Shaping a minibinder against a mycobacterial immunity protein

The starting design is a 91-residue minibinder that lies across strands, loops and helices of its target, an Immunity protein 63 domain-containing protein from Mycobacteriaceae.

Starting binder: SEEFKKELKKLAKEFGLSFISEDGVAIFYDEKTGEYPLYIQIAENAAKPLSVEEIKGFLKAQKELKKQYPKEKRFFHTGIFRMYKRLKKQQ

Target: MGPVLSQHGFAPDGATGDIEFGDLPAWSVFYRREDCKLQVCWSAREGGIDFLLASVDAPNEFGLLNKSKKWQFLLLLSDFDDGLSTPALDAAADVWWQWRRALFEAHFPAAHAALLAHE

Computed backbone of the complex, before any changes:
Amino acid sequence: MGPVLSQHGFAPDGATGDIEFGDLPAWSVFYRREDCKLQVCWSAREGGIDFLLASVDAPNEFGLLNKSKKWQFLLLLSDFDDGLSTPALDAAADVWWQWRRALFEAHFPAAHAALLAHE
Amino acid sequence: SEEFKKELKKLAKEFGLSFISEDGVAIFYDEKTGEYPLYIQIAENAAKPLSVEEIKGFLKAQKELKKQYPKEKRFFHTGIFRMYKRLKKQQ
């Protein structure tokens, strides 16, 4: 994910760990560009990775709790069906990461535009 | 947000679920199974806050995923959102 995020102008902006979500462990990694923030978060409760966007004034906080209420799901800011095939459950980790990269690439332009249009 | 929470509580009842609100997180709990069909943050201060209609759509999407994959106990946000978009497209 790092190279894809760098291509879109994102630089590392910190991380959080030792978080509980639904009494299970979770973490976030934060990225920043001049006009928005991104977080890549994982939770054991959800069993997966979520991408969230926010304005640059949002605090770096675990997005699935979202105490500031400023973080939004990438897939909900983007208003279209991507048609991508979900990998098999037993697929190798790099196949899952390729799919996550494809999801980001497909949805980020529309999600970014939606975020900025509301600012 | 008091009216929004009241609407979500009514919505949960429609699906046979309990609604729990916890510091910006909407929790839909199934007392019969001990499962959490939808456990989602509310983005009230964001560019595109969730509506009651969208959350209803997420609950319908979760039911459809459980129908297609009855042995799965959890469907994470990506799966629910993608199914929601697919169901919305069919309308």

The binder's third helix rests against target F73, L75 and L76 and reaches target D82 through a salt bridge. Its third strand meets target F21 and L64, and the following loop runs along target S68 to Q72. All structures and outcomes here are a model's predictions, untested by experiment. Each step alters the parent sequence, the best design up to that point.

The first step is F58W, and the predicted call is much worse. F58, in the binder's second helix, touches target L76. With tryptophan, the model finds no reliable placement for the binder, perhaps because the larger ring does not fit.

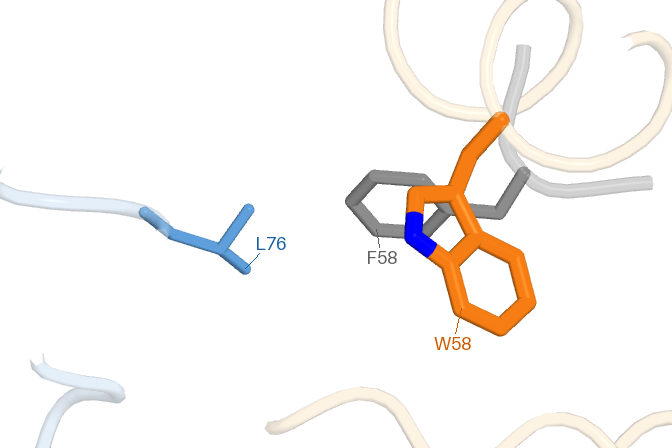
F58W beside target L76, overlaid on the parent's pose, with the old side chain gray, the new one orange and target residues blue. Each close-up shows one of several predicted models, with close polar atoms joined by dashes; only those that persist from model to model count as bonds in the text.

R74L against the parent sequence is a tie in predicted binding. The loop arginine lies against target R45 and hydrogen-bonds to its backbone. Leucine only grazes target L89, but binder Y36 and E72 pick up target R45 and L89, which may compensate. The parent stays.

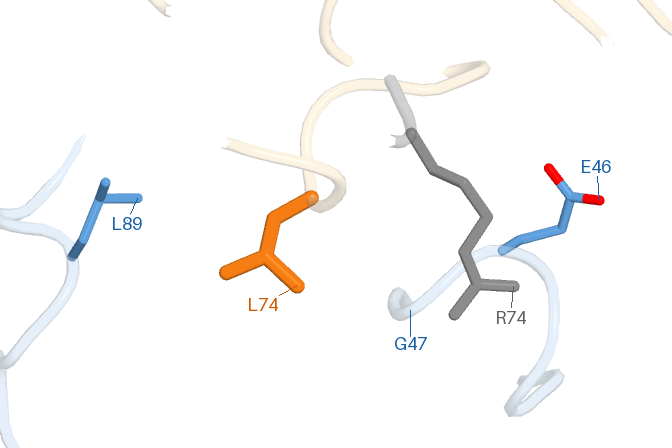
R74L near target E46, G47 and L89, with the old binder overlaid on the new pose.

Were the binder to take on A46G/R74F, a large loss of binding would be expected. A46 pairs backbone to backbone with target K69, R74 holds target R45, and the variant has no dependable pose. Glycine may loosen its loop or phenylalanine may fit poorly; the two cannot be separated.

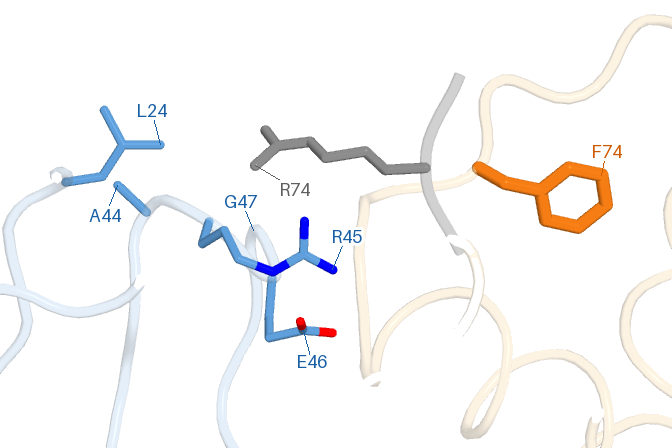
R74F near target R45, E46 and G47, overlaid on the parent's pose.

For A46L/A47P, the predicted call is better. Leucine gives up alanine's backbone pairing and leans on target K69. Proline keeps the contact with target L115 and H118 and also lies along target K70 to Q72. Elsewhere, binder E44 loses its salt bridge to target K69, while D23 gains a hydrogen bond to that lysine, and Y39 and Q41 bond to the target L64 backbone. A stiffer, more hydrophobic loop plausibly seats the binder better. Both changes enter the parent sequence.

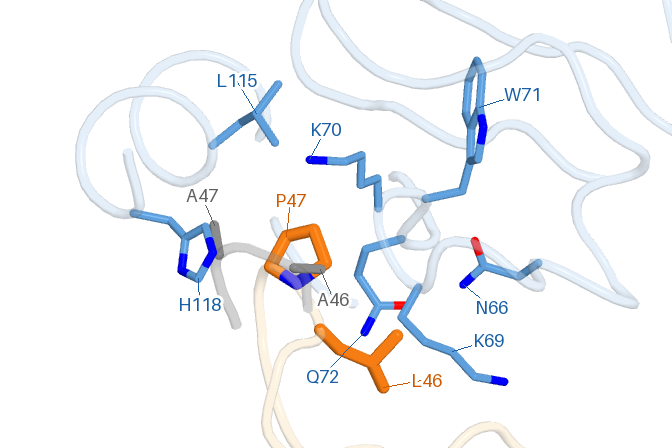
A46L/A47P with target K69 to Q72, L115 and H118.

Between L46N/R86Q and the parent, predicted binding strongly favors the parent. Asparagine leaves target K69 for Q72, and the newly gained hydrogen bonds from binder D23, Y39 and Q41 disappear. Position 86, in the third helix, only brushes target D81 either way, so suspicion falls on the loop change, without proof.

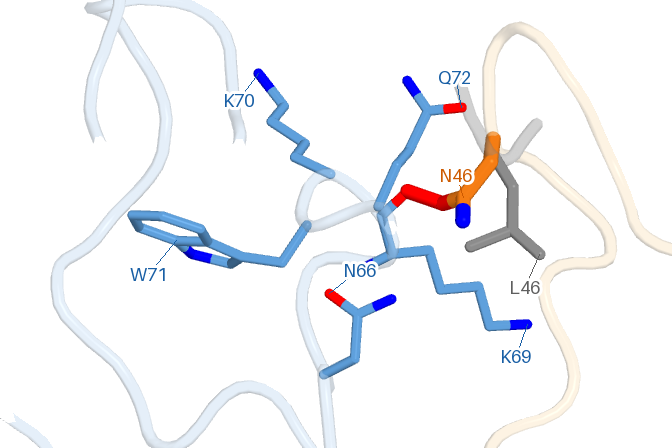
L46N among target N66, K69 and Q72.

With L50N/F75G, the binder would be expected to bind far less well. Both are loop positions: L50 touches target L76, while F75 scarcely reaches target E46. No convincing complex forms. Removing two hydrophobic side chains may undermine the binder's own fold.

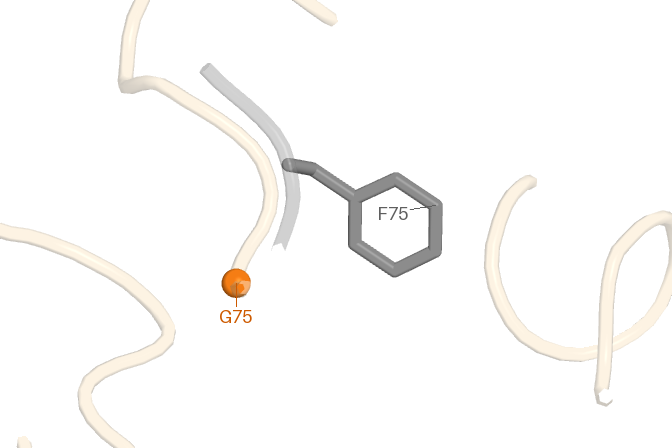
F75G overlaid on the parent's pose, with no target residue close enough to draw.

For L46W, the predicted call is worse. Tryptophan reaches target W71 and Q72 and hydrogen-bonds to the backbone of target K69 and W71. Yet the bonds from binder D23 to target K69 and from Y39 to target L64 are lost. The bulky ring seems to win local contacts by disturbing others.

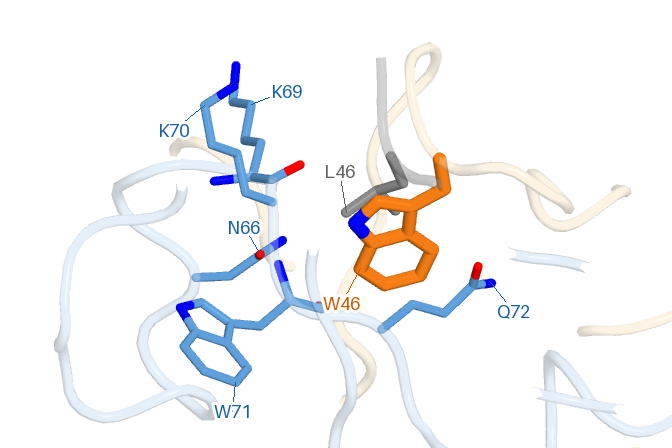
L46W beside target K69, W71 and Q72.

L46K also cedes the predicted advantage to the parent. Lysine spreads over target K69, K70 and Q72 and bonds to the K70 backbone, but places a positive charge beside two lysines. As with asparagine and tryptophan, the D23 and Y39 hydrogen bonds vanish, suggesting that leucine helps maintain that arrangement.

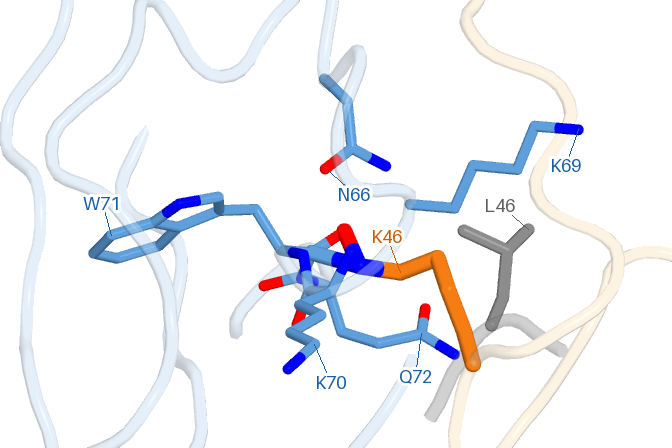
L46K beside target K69, K70 and Q72.

Were the binder to adopt T78I, its predicted binding would hardly move. This third-helix threonine hydrogen-bonds to target D50 and touches target L75. Isoleucine forfeits the bonding, keeps L75 and adds target L103. Hydrophobic contact apparently offsets the polar loss, and threonine is retained.

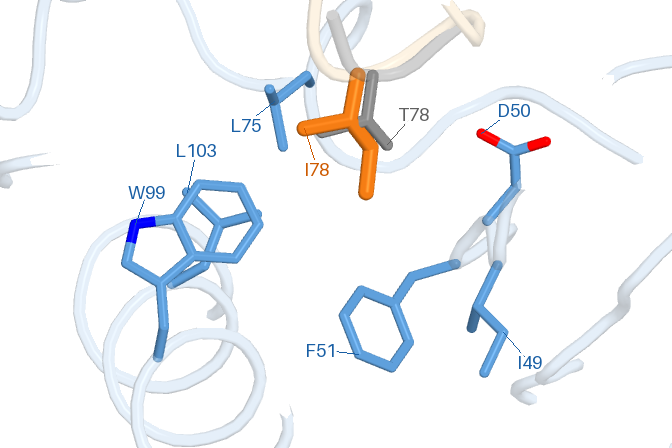
T78I among target D50, L75 and L103.

The prediction for G24W/Y39E is much worse. Y39, on the third strand, covers target F21 and L64 and bonds to the L64 backbone; loop residue G24 just skims target K69. The model cannot settle on a pose. A charge at a hydrophobic patch and a large ring in place of glycine are both plausible causes.

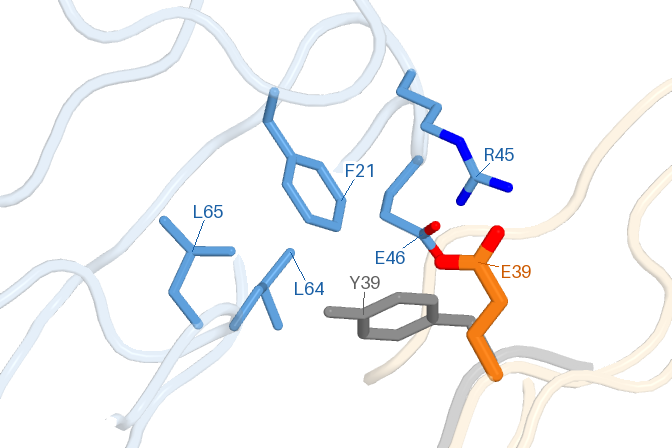
Y39E near target F21, E46 and L64, overlaid on the parent's pose.

F4L against the parent gives the variant the advantage in predicted binding. Neither side chain at this first-helix position keeps in contact with the target, so the interface does not explain the gain, which might come from within the binder. F4L is carried forward.

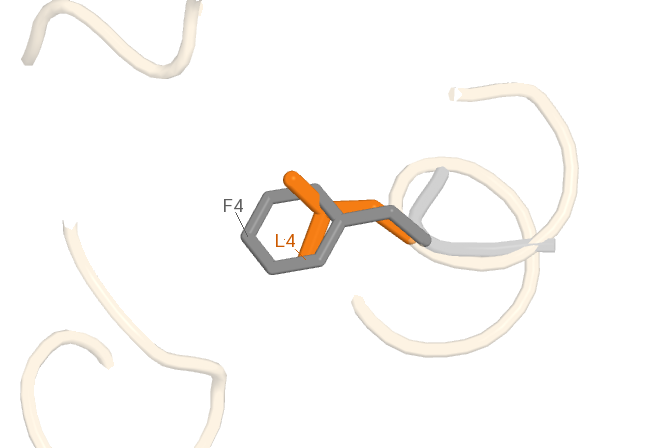
F4L, with no target residue close enough to draw.

Taking on E72N/R82Q would bring a large predicted loss. Loop residue E72 touches target L89. R82, in the third helix, forms the salt bridge to target D82, bonds to target T86 and the L84 backbone, and lies against target L75 and W99. The variant has no credible pose. Shorter, neutral glutamine could hardly reproduce that network, although its effect is not isolated.

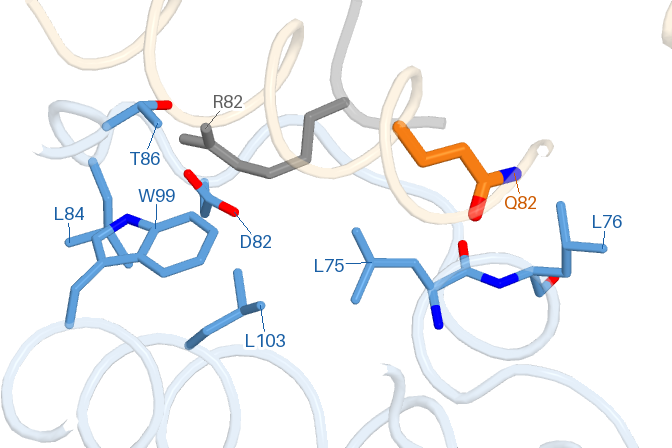
R82Q near target D82, L84, T86 and W99, overlaid on the parent's pose.

For L50P/F76S, the predicted call is better. Proline abandons leucine's contact with target L76. Serine only skirts the target stretch from E46 to D50, where the loop phenylalanine had pressed on E46, G48 and I49. Meanwhile binder T78 and K48 gain bonds to the backbones of target I49 and L77, and P47 shifts its backbone bond from target H118 to Q72. Less bulk may let these neighbors settle. The pair joins the parent sequence.

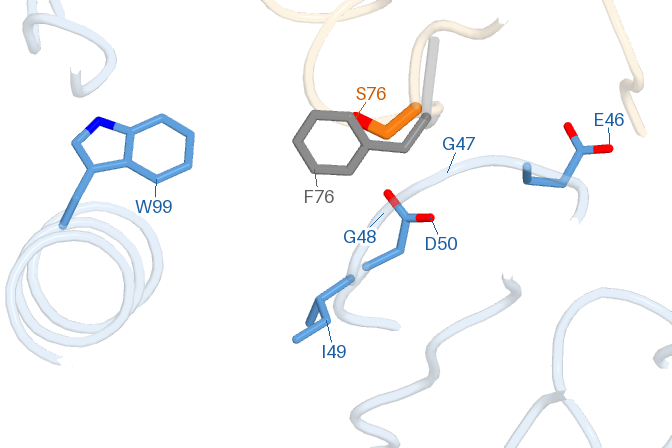
F76S along target E46 to D50.

Between Y39V/P70K and the parent, the parent leads in predicted binding. Valine hardly reaches target F21 and loses tyrosine's hold on target L64. Loop position 70 makes no lasting target contact before or after. Binder K89 gains a salt bridge to target D81, but this seems too little to replace the tyrosine.

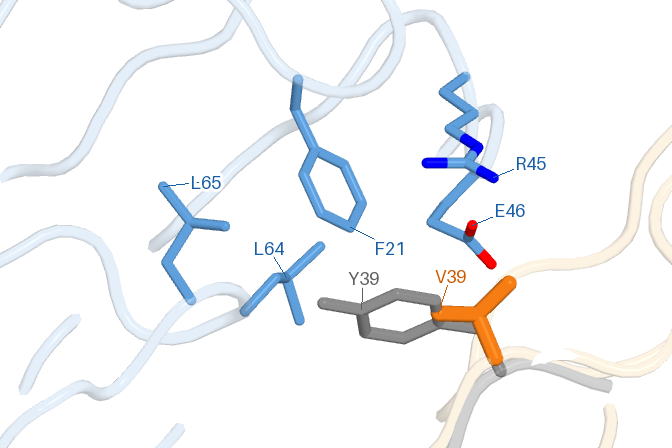
Y39V near target F21, E46 and L64.

Were the binder to take on K48F/F81I, weaker binding would be expected. Phenylalanine in the loop adds target A114 and H118 but cannot make lysine's bond to the target L77 backbone. Isoleucine in the third helix still meets target F73, L75 and L76, though binder T78 loses its bond to target I49. Either change could be responsible.

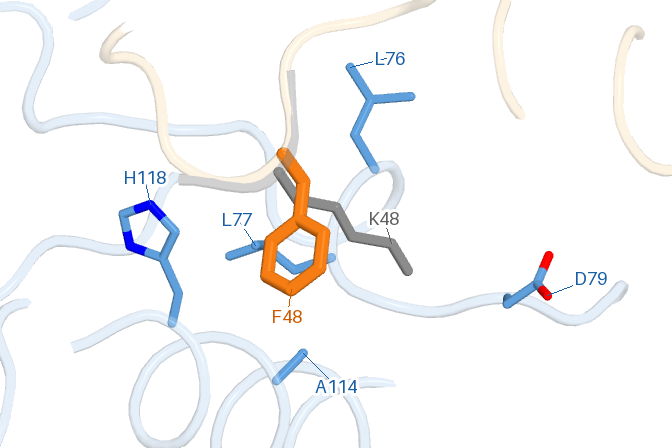
K48F among target L77, A114 and H118.

For Q41Y/H77N, the predicted call is much worse. Tyrosine on the third strand keeps glutamine's bond to the target L64 backbone and adds target G63, N66 and F73. Asparagine in the third helix retains target F73 but loses histidine's contact with E46. Binder Y39, N45 and R74 also shed contacts, so the tyrosine's gains may be outweighed by a poorer fit around it.

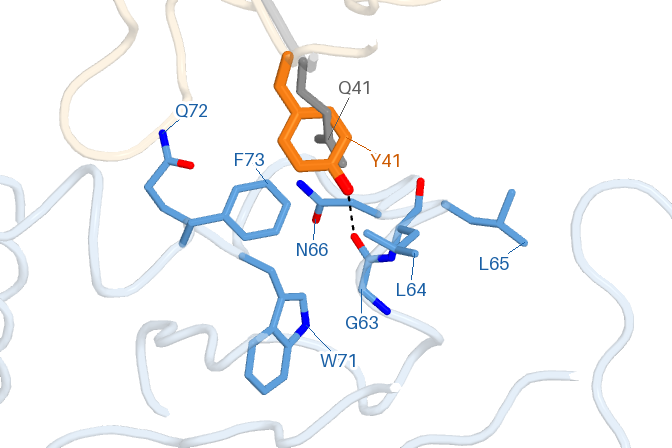
Q41Y among target G63, L64, N66 and F73.

The best design carries F4L/A46L/A47P/L50P/F76S and is predicted, with a confidently modelled interface, to bind far better than the start.

Final binder: SEELKKELKKLAKEFGLSFISEDGVAIFYDEKTGEYPLYIQIAENLPKPPSVEEIKGFLKAQKELKKQYPKEKRFSHTGIFRMYKRLKKQQ

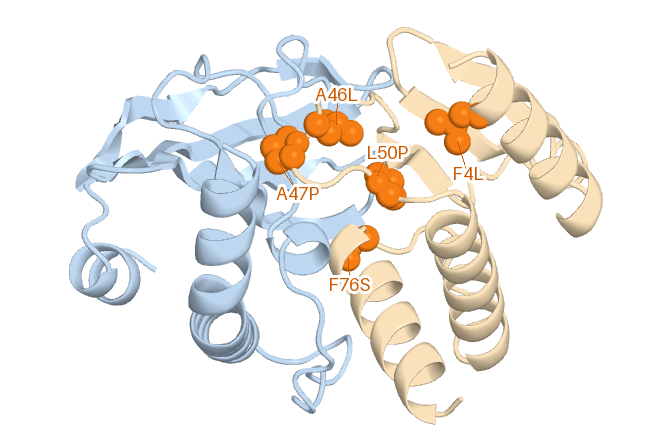
The final complex, with the target pale blue, the binder pale orange and the changed side chains as orange spheres.

The predictions favor a binder that covers target F73, L75 and L76 with F58, H77 and F81, and holds the neighboring acidic loop with long, basic R82 and K85. They favor tyrosine at binder position 39 against target F21 and L64, leucine at 46 against target K69, proline at 47 near target L115 and H118, and lysine at 48 to reach the target L77 backbone. Proline at 50 and a small serine at 76 do well together, as does leucine at 4 away from the interface. Position 74 tolerates leucine, and 78 accepts threonine or isoleucine.

The clearest changes to avoid are tryptophan at 58 and tryptophan or lysine at 46. Replacing Y39, H77, F81 or R82 also looks risky, though that evidence comes only from paired changes. Throughout, extra contacts at one position count for little in these predictions when the surrounding hydrogen bonds and packing give way.